Engineer: The target is a bacterial 3-dehydroquinate dehydratase: MKNILVINGPNLNLLGKREPVLYGSQDFSEVLDELKSDFPDCTISYFQSNNESELINALHAAADSGIEGAVFNPAAFTHTSIALADAVAAIDLPVVEVHISNIYGREDFRQKSYISKYAAGVIAGFGVAGYRLAVSYLVRS

The starting binder is a nanobody: QLQLVESGGGLVQAGGSMRLSCAASRNIANFIVGWHRQAPGKQRELVAKIFLGVPIYADSVKGRFTISRDNTKNTVYLQMNSLKVEDTAVYYCAALDVKTRPHYWGQGTQVTVSS

A model of the two together, with the target as the first chain:
């Protein structure tokens, strides 16, 4: 795959500024620069929103474009959004779900993903390296 | 509201080149933006669109036309090369706000390709 969209949900625009023990201190623009450097033959695009409807619309727009795969960190919507799960289910685009933290080591309510049933797979607990792993999978597919 | 203003159209000989511009009245970085055209007596058709740096082209223009954007100028371009008489049409800039989904259209610019 040559055209990959990275989608970040709520509060991930603050990565590197809050909770560095949990999420690390690296700004997400640095993560994106590293991804682009590591995959120079790919177009890696980025979308972030705190708004559920904007994330749904971005998934729909990606499926109606030349984007071939998505890397999606739904953040808190992982555990609450049937609407985002339905959006992932409705599109023909493979979506790899990513979590920076190990959600299975957190509170009970964070251990369930509505997205995972429809995702191509789930990568959790490897920090921002999980984005690189997800992109690596989609590139080879 | 978003306003779209096309420019760069006109008369060109077959085999020639032309660049259309579409200036947006505000930031369009997260919009789907593109060009449609309407020849006399025909329905409006997609020429090219671009979302987050990823373009799609109609089969009839692939390899001849290139869509691009400059987000610092809120401007979308259509570079048209190897023009054919069949490319004669009114060209419309269109934008879709992914956040709210309304479509916006420019007034159009005439492109005439003479043999």
């Amino acid at each position: 795959m040559k055209n990959i969209l990275v989608i970040n949900g709520p509060n991930l625009n603050l990565l590197g500024k809050r909770e560095p023990v949990l999420y690390g201190s690296q700004d997400f623009s640095e993560v994106l620069d590293e991804l682009k450097s590591d995959f120079p033959d790919c177009t890696i695009s980025y979308f972030q929103s705190n708004n559920e409807s904007e994330l749904i619309n971005a998934l729909h727009a990606a499926a109606d474009s030349g984007i071939e795969g998505a890397v999606f960190n739904p953040a808190a919507f992982t555990h609450t959004s049937i609407a985002l799960a339905d959006a992932v289910a409705a599109i023909d685009l493979p979506v790899v779900e990513v979590h920076i933290s190990n959600i299975y080591g957190r509170e009970d309510f964070r251990q369930k993903s509505y997205i995972s049933k429809y995702a191509a797979g789930v990568i959790a607990g490897f920090g921002v390296a999980g984005y690189r792993l997800a992109v690596s999978y989609l590139v080879r597919s | 509201q978003l306003q779209l203003v096309e420019s760069g159209g006109g008369l060109v000989q077959a085999g020639g080149s032309m660049r259309l511009s579409c200036a947006a009245s505000r930031n369009i970085a997260n919009f789907i933006v593109g060009w449609h055209r309407q020849a006399p007596g025909k329905q409006r058709e997609l020429v090219a669109k671009i979302f987050l740096g990823v373009p799609i082209y109609a089969d009839s223009v692939k390899g001849r036309f290139t869509i691009s954007r400059d987000n610092t100028k809120n401007t979308v371009y259509l570079q048209m090369n190897s023009l054919k008489v069949e490319d004669t049409a009114v060209y419309y800039c269109a934008a879709l706000d992914v956040k709210t989904r309304p479509h916006y259209w420019g007034q159009g610019t005439q492109v005439t390709v003479s043999s």

Where does it sit?

Analyst: It covers strand residues of the target, including Asn3, Leu5, Ser45 and Phe47, a helical stretch from Glu54 to Asp64, and the loop from Ser65 to Ile67. The binder's CDR1 meets Phe47 and Ala61, CDR2 spans strands, helix and loop, and CDR3 lies against the helix. Numbering is sequential along each chain, not by an antibody scheme. All structures and outcomes here are computed predictions, untested by experiment.

Engineer: What does Val54Gly do?

Analyst: It is predicted to be strongly deleterious. Val54 in CDR2 nestles against the target's Asn3, Gly66 and Ile67, and with glycine the binder has no reliable placement. Lost packing and a floppier backbone are both plausible causes.

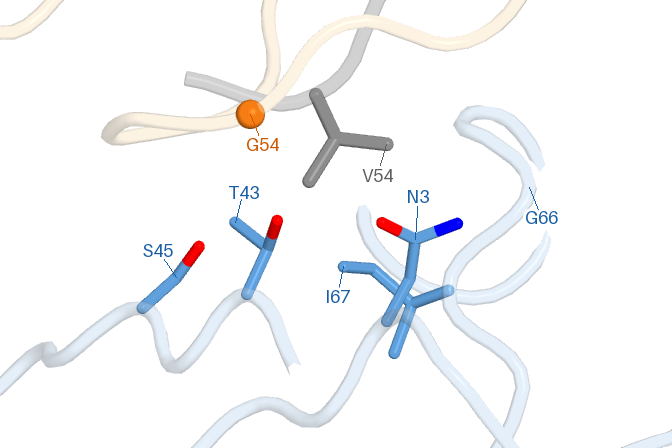
Val54Gly near target Asn3, Gly66 and Ile67, with the old residue gray, the new orange and the target blue. Only one of the repeated predictions is pictured each time, with dashes for its possible hydrogen bonds; the description keeps to bonds found in a majority of the models.

Engineer: And His103Tyr?

Analyst: That is predicted to be neutral. Neither ring at this CDR3 position keeps in touch with the target, so the starting design remains the reference, the best so far.

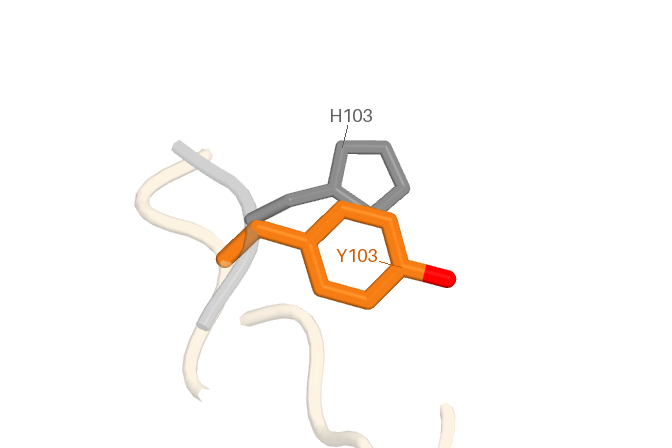
His103Tyr, with no target residue near enough to draw.

Engineer: How about Phe51Val + Lys99Gln?

Analyst: The pair is predicted to be strongly deleterious. Phe51 in CDR2 covers the target's Ala61, Ser65 and Ile67, while Lys99 in CDR3 rests on Glu54 and hydrogen-bonds through its backbone to Asn57. The mutant cannot be placed with confidence, and the two effects cannot be separated.

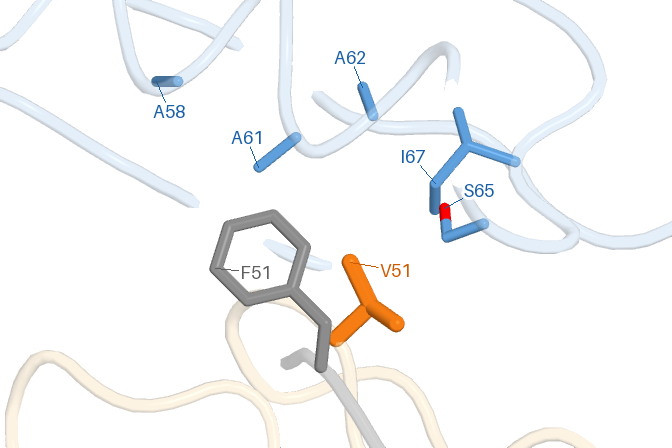
Phe51Val beside target Ala61, Ser65 and Ile67.

Engineer: What happens with Leu52His?

Analyst: A strongly deleterious effect is predicted. Leu52 in CDR2 touches the target's Leu5, and its backbone hydrogen-bonds to Ser45. No dependable complex emerges with histidine, perhaps because a polar ring is a poor partner for that hydrophobic leucine.

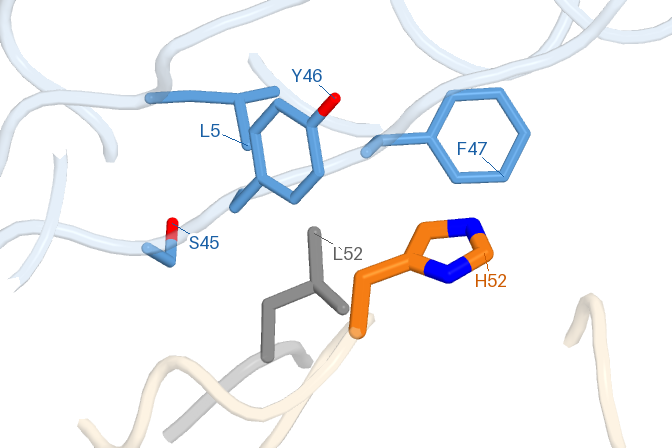
Leu52His beside target Leu5, Ser45 and Phe47.

Engineer: What about Asn30Tyr?

Analyst: It is predicted to be beneficial and becomes the reference. Both residues at this CDR1 position lie against the target's Phe47, but an aromatic ring probably suits it better than a small amide. The binder's Lys99 now reaches Phe47 too, although Leu52 loses its backbone bond to target Ser45.

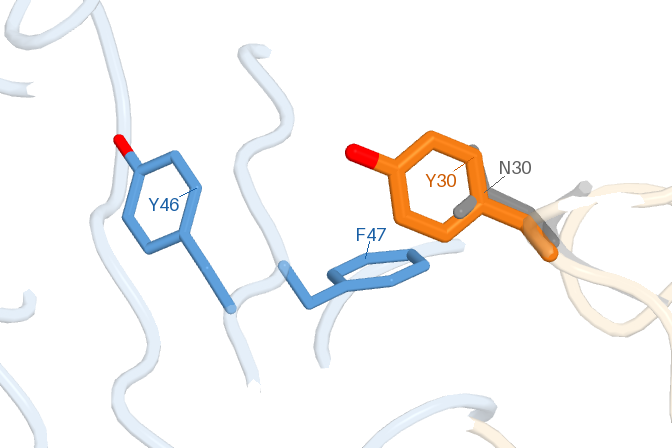
Asn30Tyr next to target Tyr46 and Phe47.

Engineer: How does Lys99Ser fare?

Analyst: It is predicted to be severely deleterious. Lysine lies along the target's Phe47 and Glu54, with its backbone bonded to Asn57, whereas serine leaves the binding mode uncertain. It probably lacks the reach, and it removes a positive charge near Glu54.

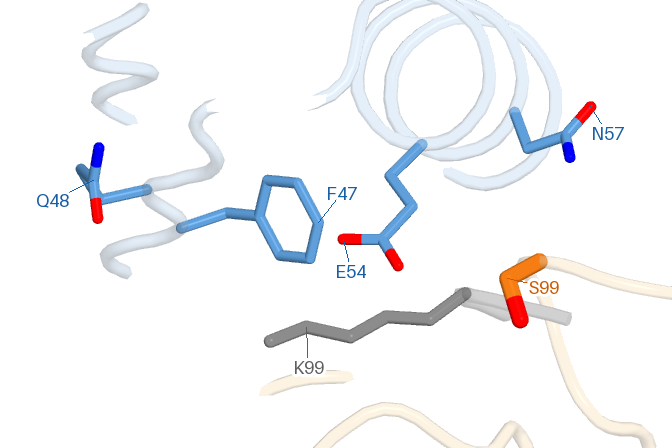
Lys99Ser among target Phe47, Glu54 and Asn57.

Engineer: And Tyr30Val + Phe51Leu?

Analyst: Together they are predicted to be strongly deleterious. The binder gives up the ring facing target Phe47 and the ring covering Ala61, Ser65 and Ile67, and no convincing arrangement remains. Smaller aliphatic groups may fill those spaces poorly, though neither mutation can be singled out.

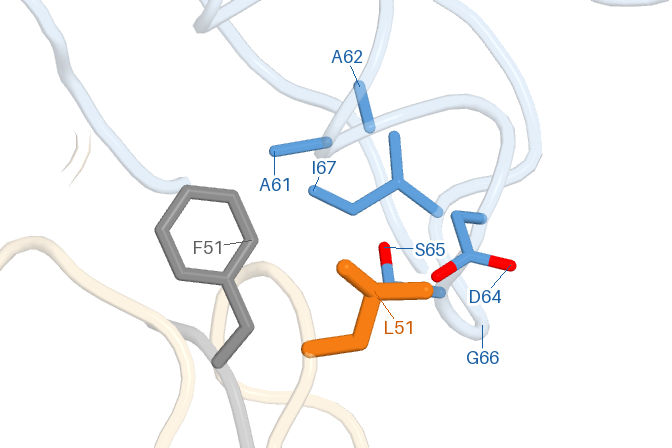
Phe51Leu, laid onto the earlier design's pose, near target Ala61, Ser65 and Ile67.

Engineer: What does Phe51Tyr do?

Analyst: The prediction is strongly deleterious. Phenylalanine's seat on target Ala61, Ser65 and Ile67 gives way to an uncertain placement. Only a hydroxyl is added, which suggests that this largely nonpolar spot resists extra bulk or polarity.

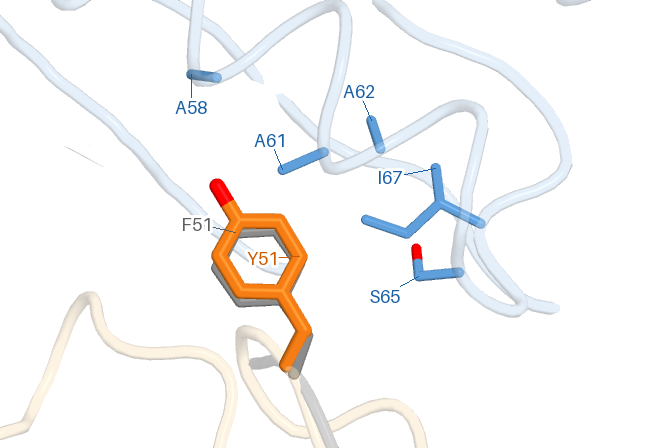
Phe51Tyr facing target Ala61, Ala62, Ser65 and Ile67.

Engineer: How about Ile56Leu?

Analyst: This is predicted to be beneficial, and it joins Tyr30 in the reference. Isoleucine in CDR2 touches the target's Ser65 and Gly66; leucine touches only Ser65, but the backbone bond from binder Leu52 to target Ser45 returns. Moving the side chain's branch point may let CDR2 settle more comfortably.

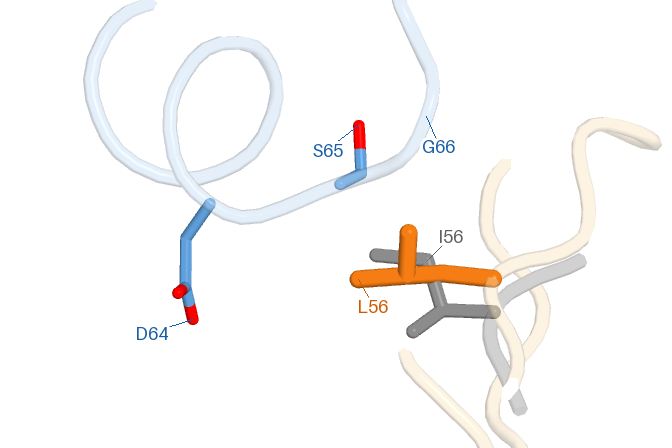
Ile56Leu alongside target Asp64, Ser65 and Gly66.

Engineer: What of Gly53Leu + Leu56Tyr?

Analyst: That mutant is predicted to be deleterious. Leu53 leans on the target's Thr43, which glycine only grazes, and binder Val98 picks up Ala58. However, Tyr56 has no lasting contact to replace leucine's with Ser65, and Leu52 loses its bond to target Ser45. The losses seem to outweigh the gains, but neither mutation is isolated.

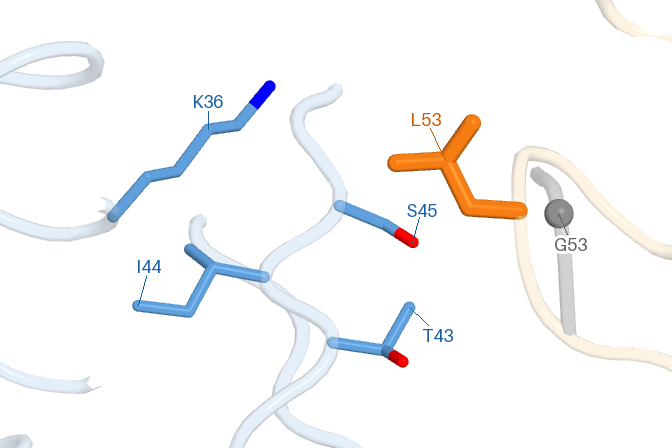
Gly53Leu near target Lys36, Thr43 and Ser45.

Engineer: And Gly53Glu + Pro102Glu?

Analyst: The combination is predicted to be beneficial, so both enter the reference. Where glycine just brushes the target's Thr43, Glu53 hydrogen-bonds to Ser45, while binder Leu52 loses its backbone bond to that serine. Position 102 in CDR3 has no stable contact before or after. The new bond is a plausible explanation, but the credit belongs to the pair.

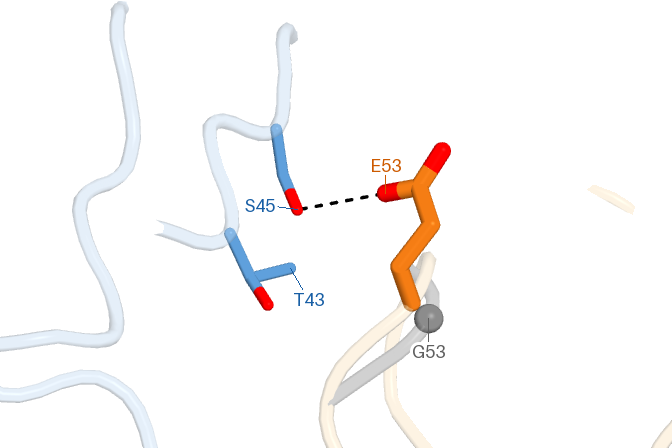
Gly53Glu beside target Thr43 and Ser45.

Engineer: What happens with Val98Leu?

Analyst: It is predicted to be deleterious. Val98 in CDR3 sits against Asn57, Ala58 and Ala61 on the target helix. Leucine keeps the backbone bond to Asn57 but trades Ala61 for Phe47, and binder Phe51 gains contact with Ala62. Compact, beta-branched valine may fit the helix surface better.

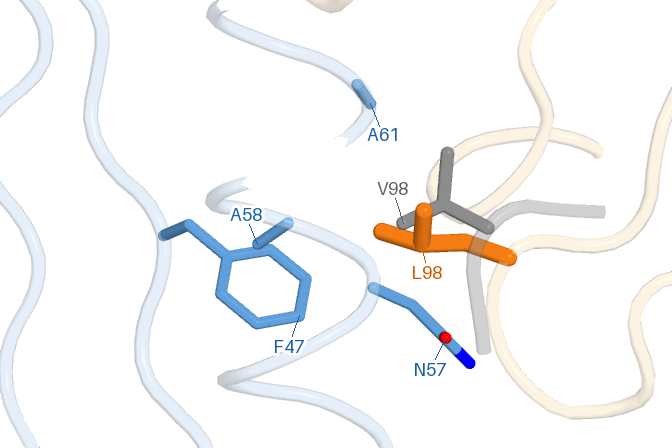
Val98Leu among target Phe47, Asn57, Ala58 and Ala61.

Engineer: How does Lys99Tyr fare?

Analyst: A deleterious effect is predicted. Tyrosine retains the contacts with target Phe47 and Glu54 and makes a backbone bond to Asn57 that the current reference lacks. The contacts therefore do not explain the result; losing the positive charge near Glu54 might.

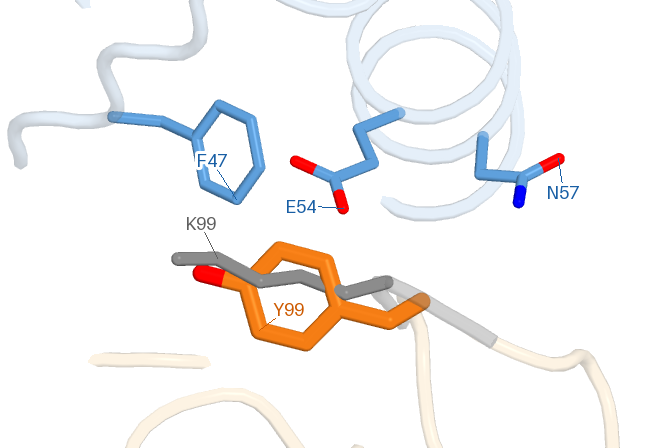
Lys99Tyr near target Phe47, Glu54 and Asn57.

Engineer: What does Phe51Tyr do in the current reference?

Analyst: It is predicted to be deleterious, though less severely than before. The ring keeps target Ala61, Ser65 and Ile67 and adds Ala62. Binder Glu53 gains a salt bridge to Lys36, while Leu56 comes away from Ser65. Accommodating the hydroxyl again appears costly.

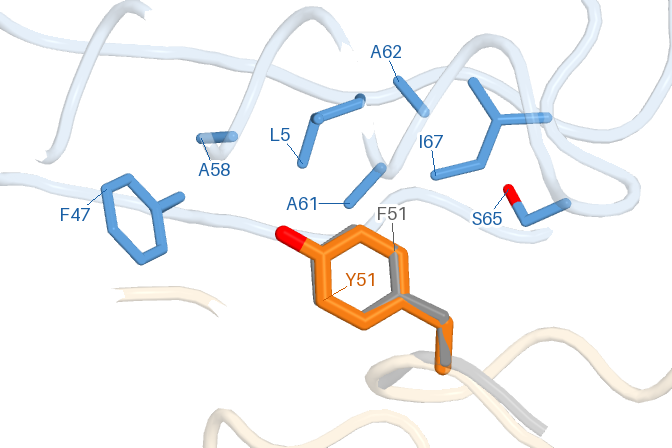
Phe51Tyr surrounded by target Leu5, Ala61, Ala62, Ser65 and Ile67.

Engineer: And Val98Ile?

Analyst: It is predicted to be neutral, so valine stays. Isoleucine keeps target Ala58 and the backbone bond to Asn57, exchanging packing against Asn57 and Ala61 for Phe47. Since leucine also loses Ala61 and fares worse, beta branching may matter more than that contact.

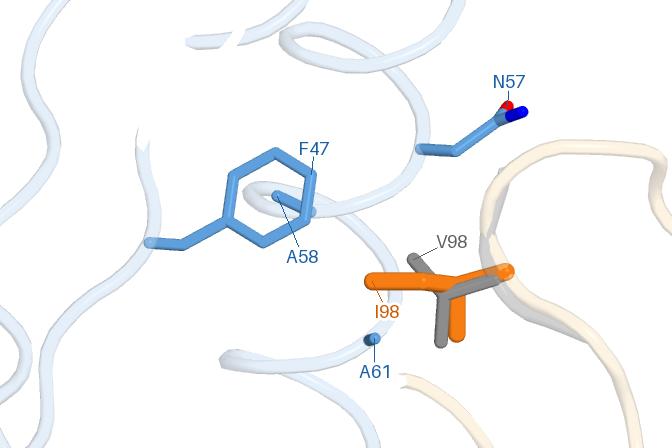
Val98Ile beside target Phe47, Asn57, Ala58 and Ala61.

Engineer: What about Lys49Asp?

Analyst: That is predicted to be strongly deleterious. Lys49 in CDR2 forms a salt bridge with the target's Asp64 and hydrogen-bonds to its backbone. Aspartate does neither, and probably repels it. Elsewhere, binder Phe51 gains target Ala62, and Leu56 loses Ser65.

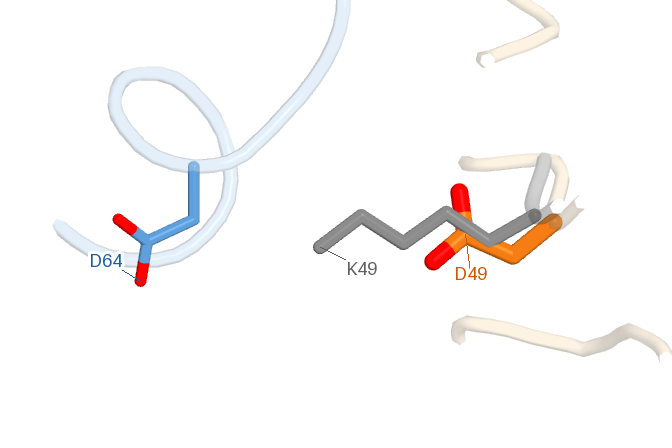
Lys49Asp opposite target Asp64.

Engineer: How about Leu56Ile + Lys99Asn?

Analyst: The pair is predicted to be severely deleterious. Ile56 touches target Gly66 as well as Ser65, and Asn99 keeps Glu54 and gains hydrogen bonding to Asn57 but leaves Phe47. Binder Ile32 loses Ala61, Lys49 loses its salt bridge to Asp64, and Glu53 swaps its Ser45 bond for a salt bridge with Lys36. The interface seems to shift broadly, and either mutation could contribute.

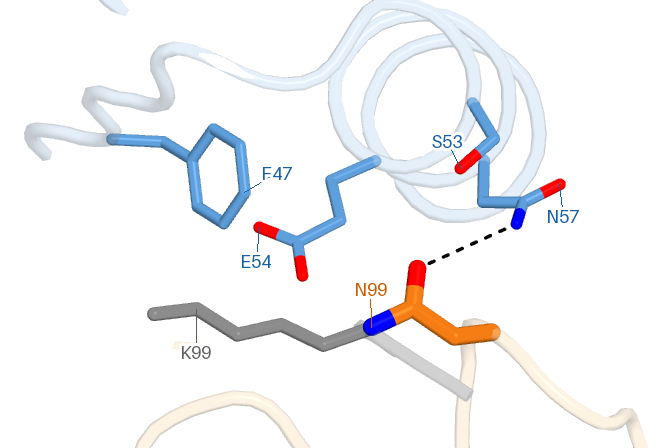
Lys99Asn near target Phe47, Glu54 and Asn57.

Engineer: What does Tyr30Phe do?

Analyst: It is predicted to be neutral, and tyrosine stays. Either ring rests on the target's Phe47, suggesting that the hydroxyl contributes little.

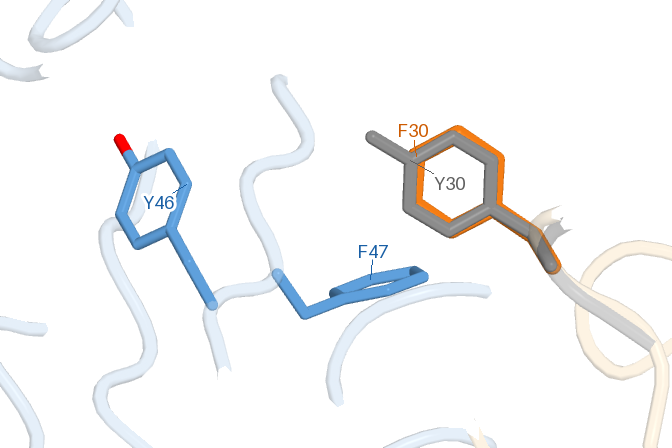
Tyr30Phe next to target Tyr46 and Phe47.

Engineer: Which design is best overall?

Analyst: The one carrying Asn30Tyr + Gly53Glu + Ile56Leu + Pro102Glu. It is predicted to be far better than the start, with a confidently modelled interface.

Its sequence is: QLQLVESGGGLVQAGGSMRLSCAASRNIAYFIVGWHRQAPGKQRELVAKIFLEVPLYADSVKGRFTISRDNTKNTVYLQMNSLKVEDTAVYYCAALDVKTREHYWGQGTQVTVSS

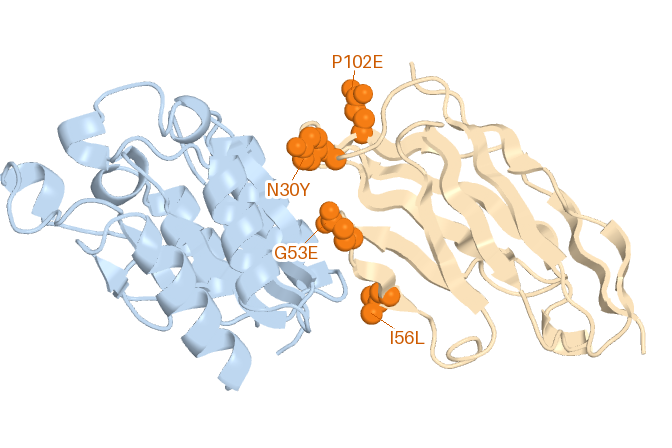
The whole final complex, with the target pale blue, the binder pale orange and side chains that differ from the start as orange spheres.

Engineer: What does this target want from a binder?

Analyst: The predictions favor closely fitted nonpolar side chains supported by well-placed charges. In CDR2, that means Phe51 over the target's Ala61 and Ile67, Leu52 against the strands, Val54 by Asn3 and the loop, and leucine at 56 beside Ser65. In CDR1, either tyrosine or phenylalanine at 30 suits target Phe47, and in CDR3, valine or isoleucine at 98 suits the helix.

They also favor Lys49 paired with target Asp64, and the long, positive Lys99 across Phe47 and Glu54. Glu53 offers a hydrogen bond to target Ser45, though its benefit is seen only together with Glu102.

The changes to avoid are glycine at 54, histidine at 52, a hydroxyl on the ring at 51, leucine at 98, an acid at 49 and replacing the lysine at 99. Shrinking 51 also looks unfavorable, though only paired mutations show it. An added contact is no guarantee, since several mutants gain one and are still predicted to be deleterious.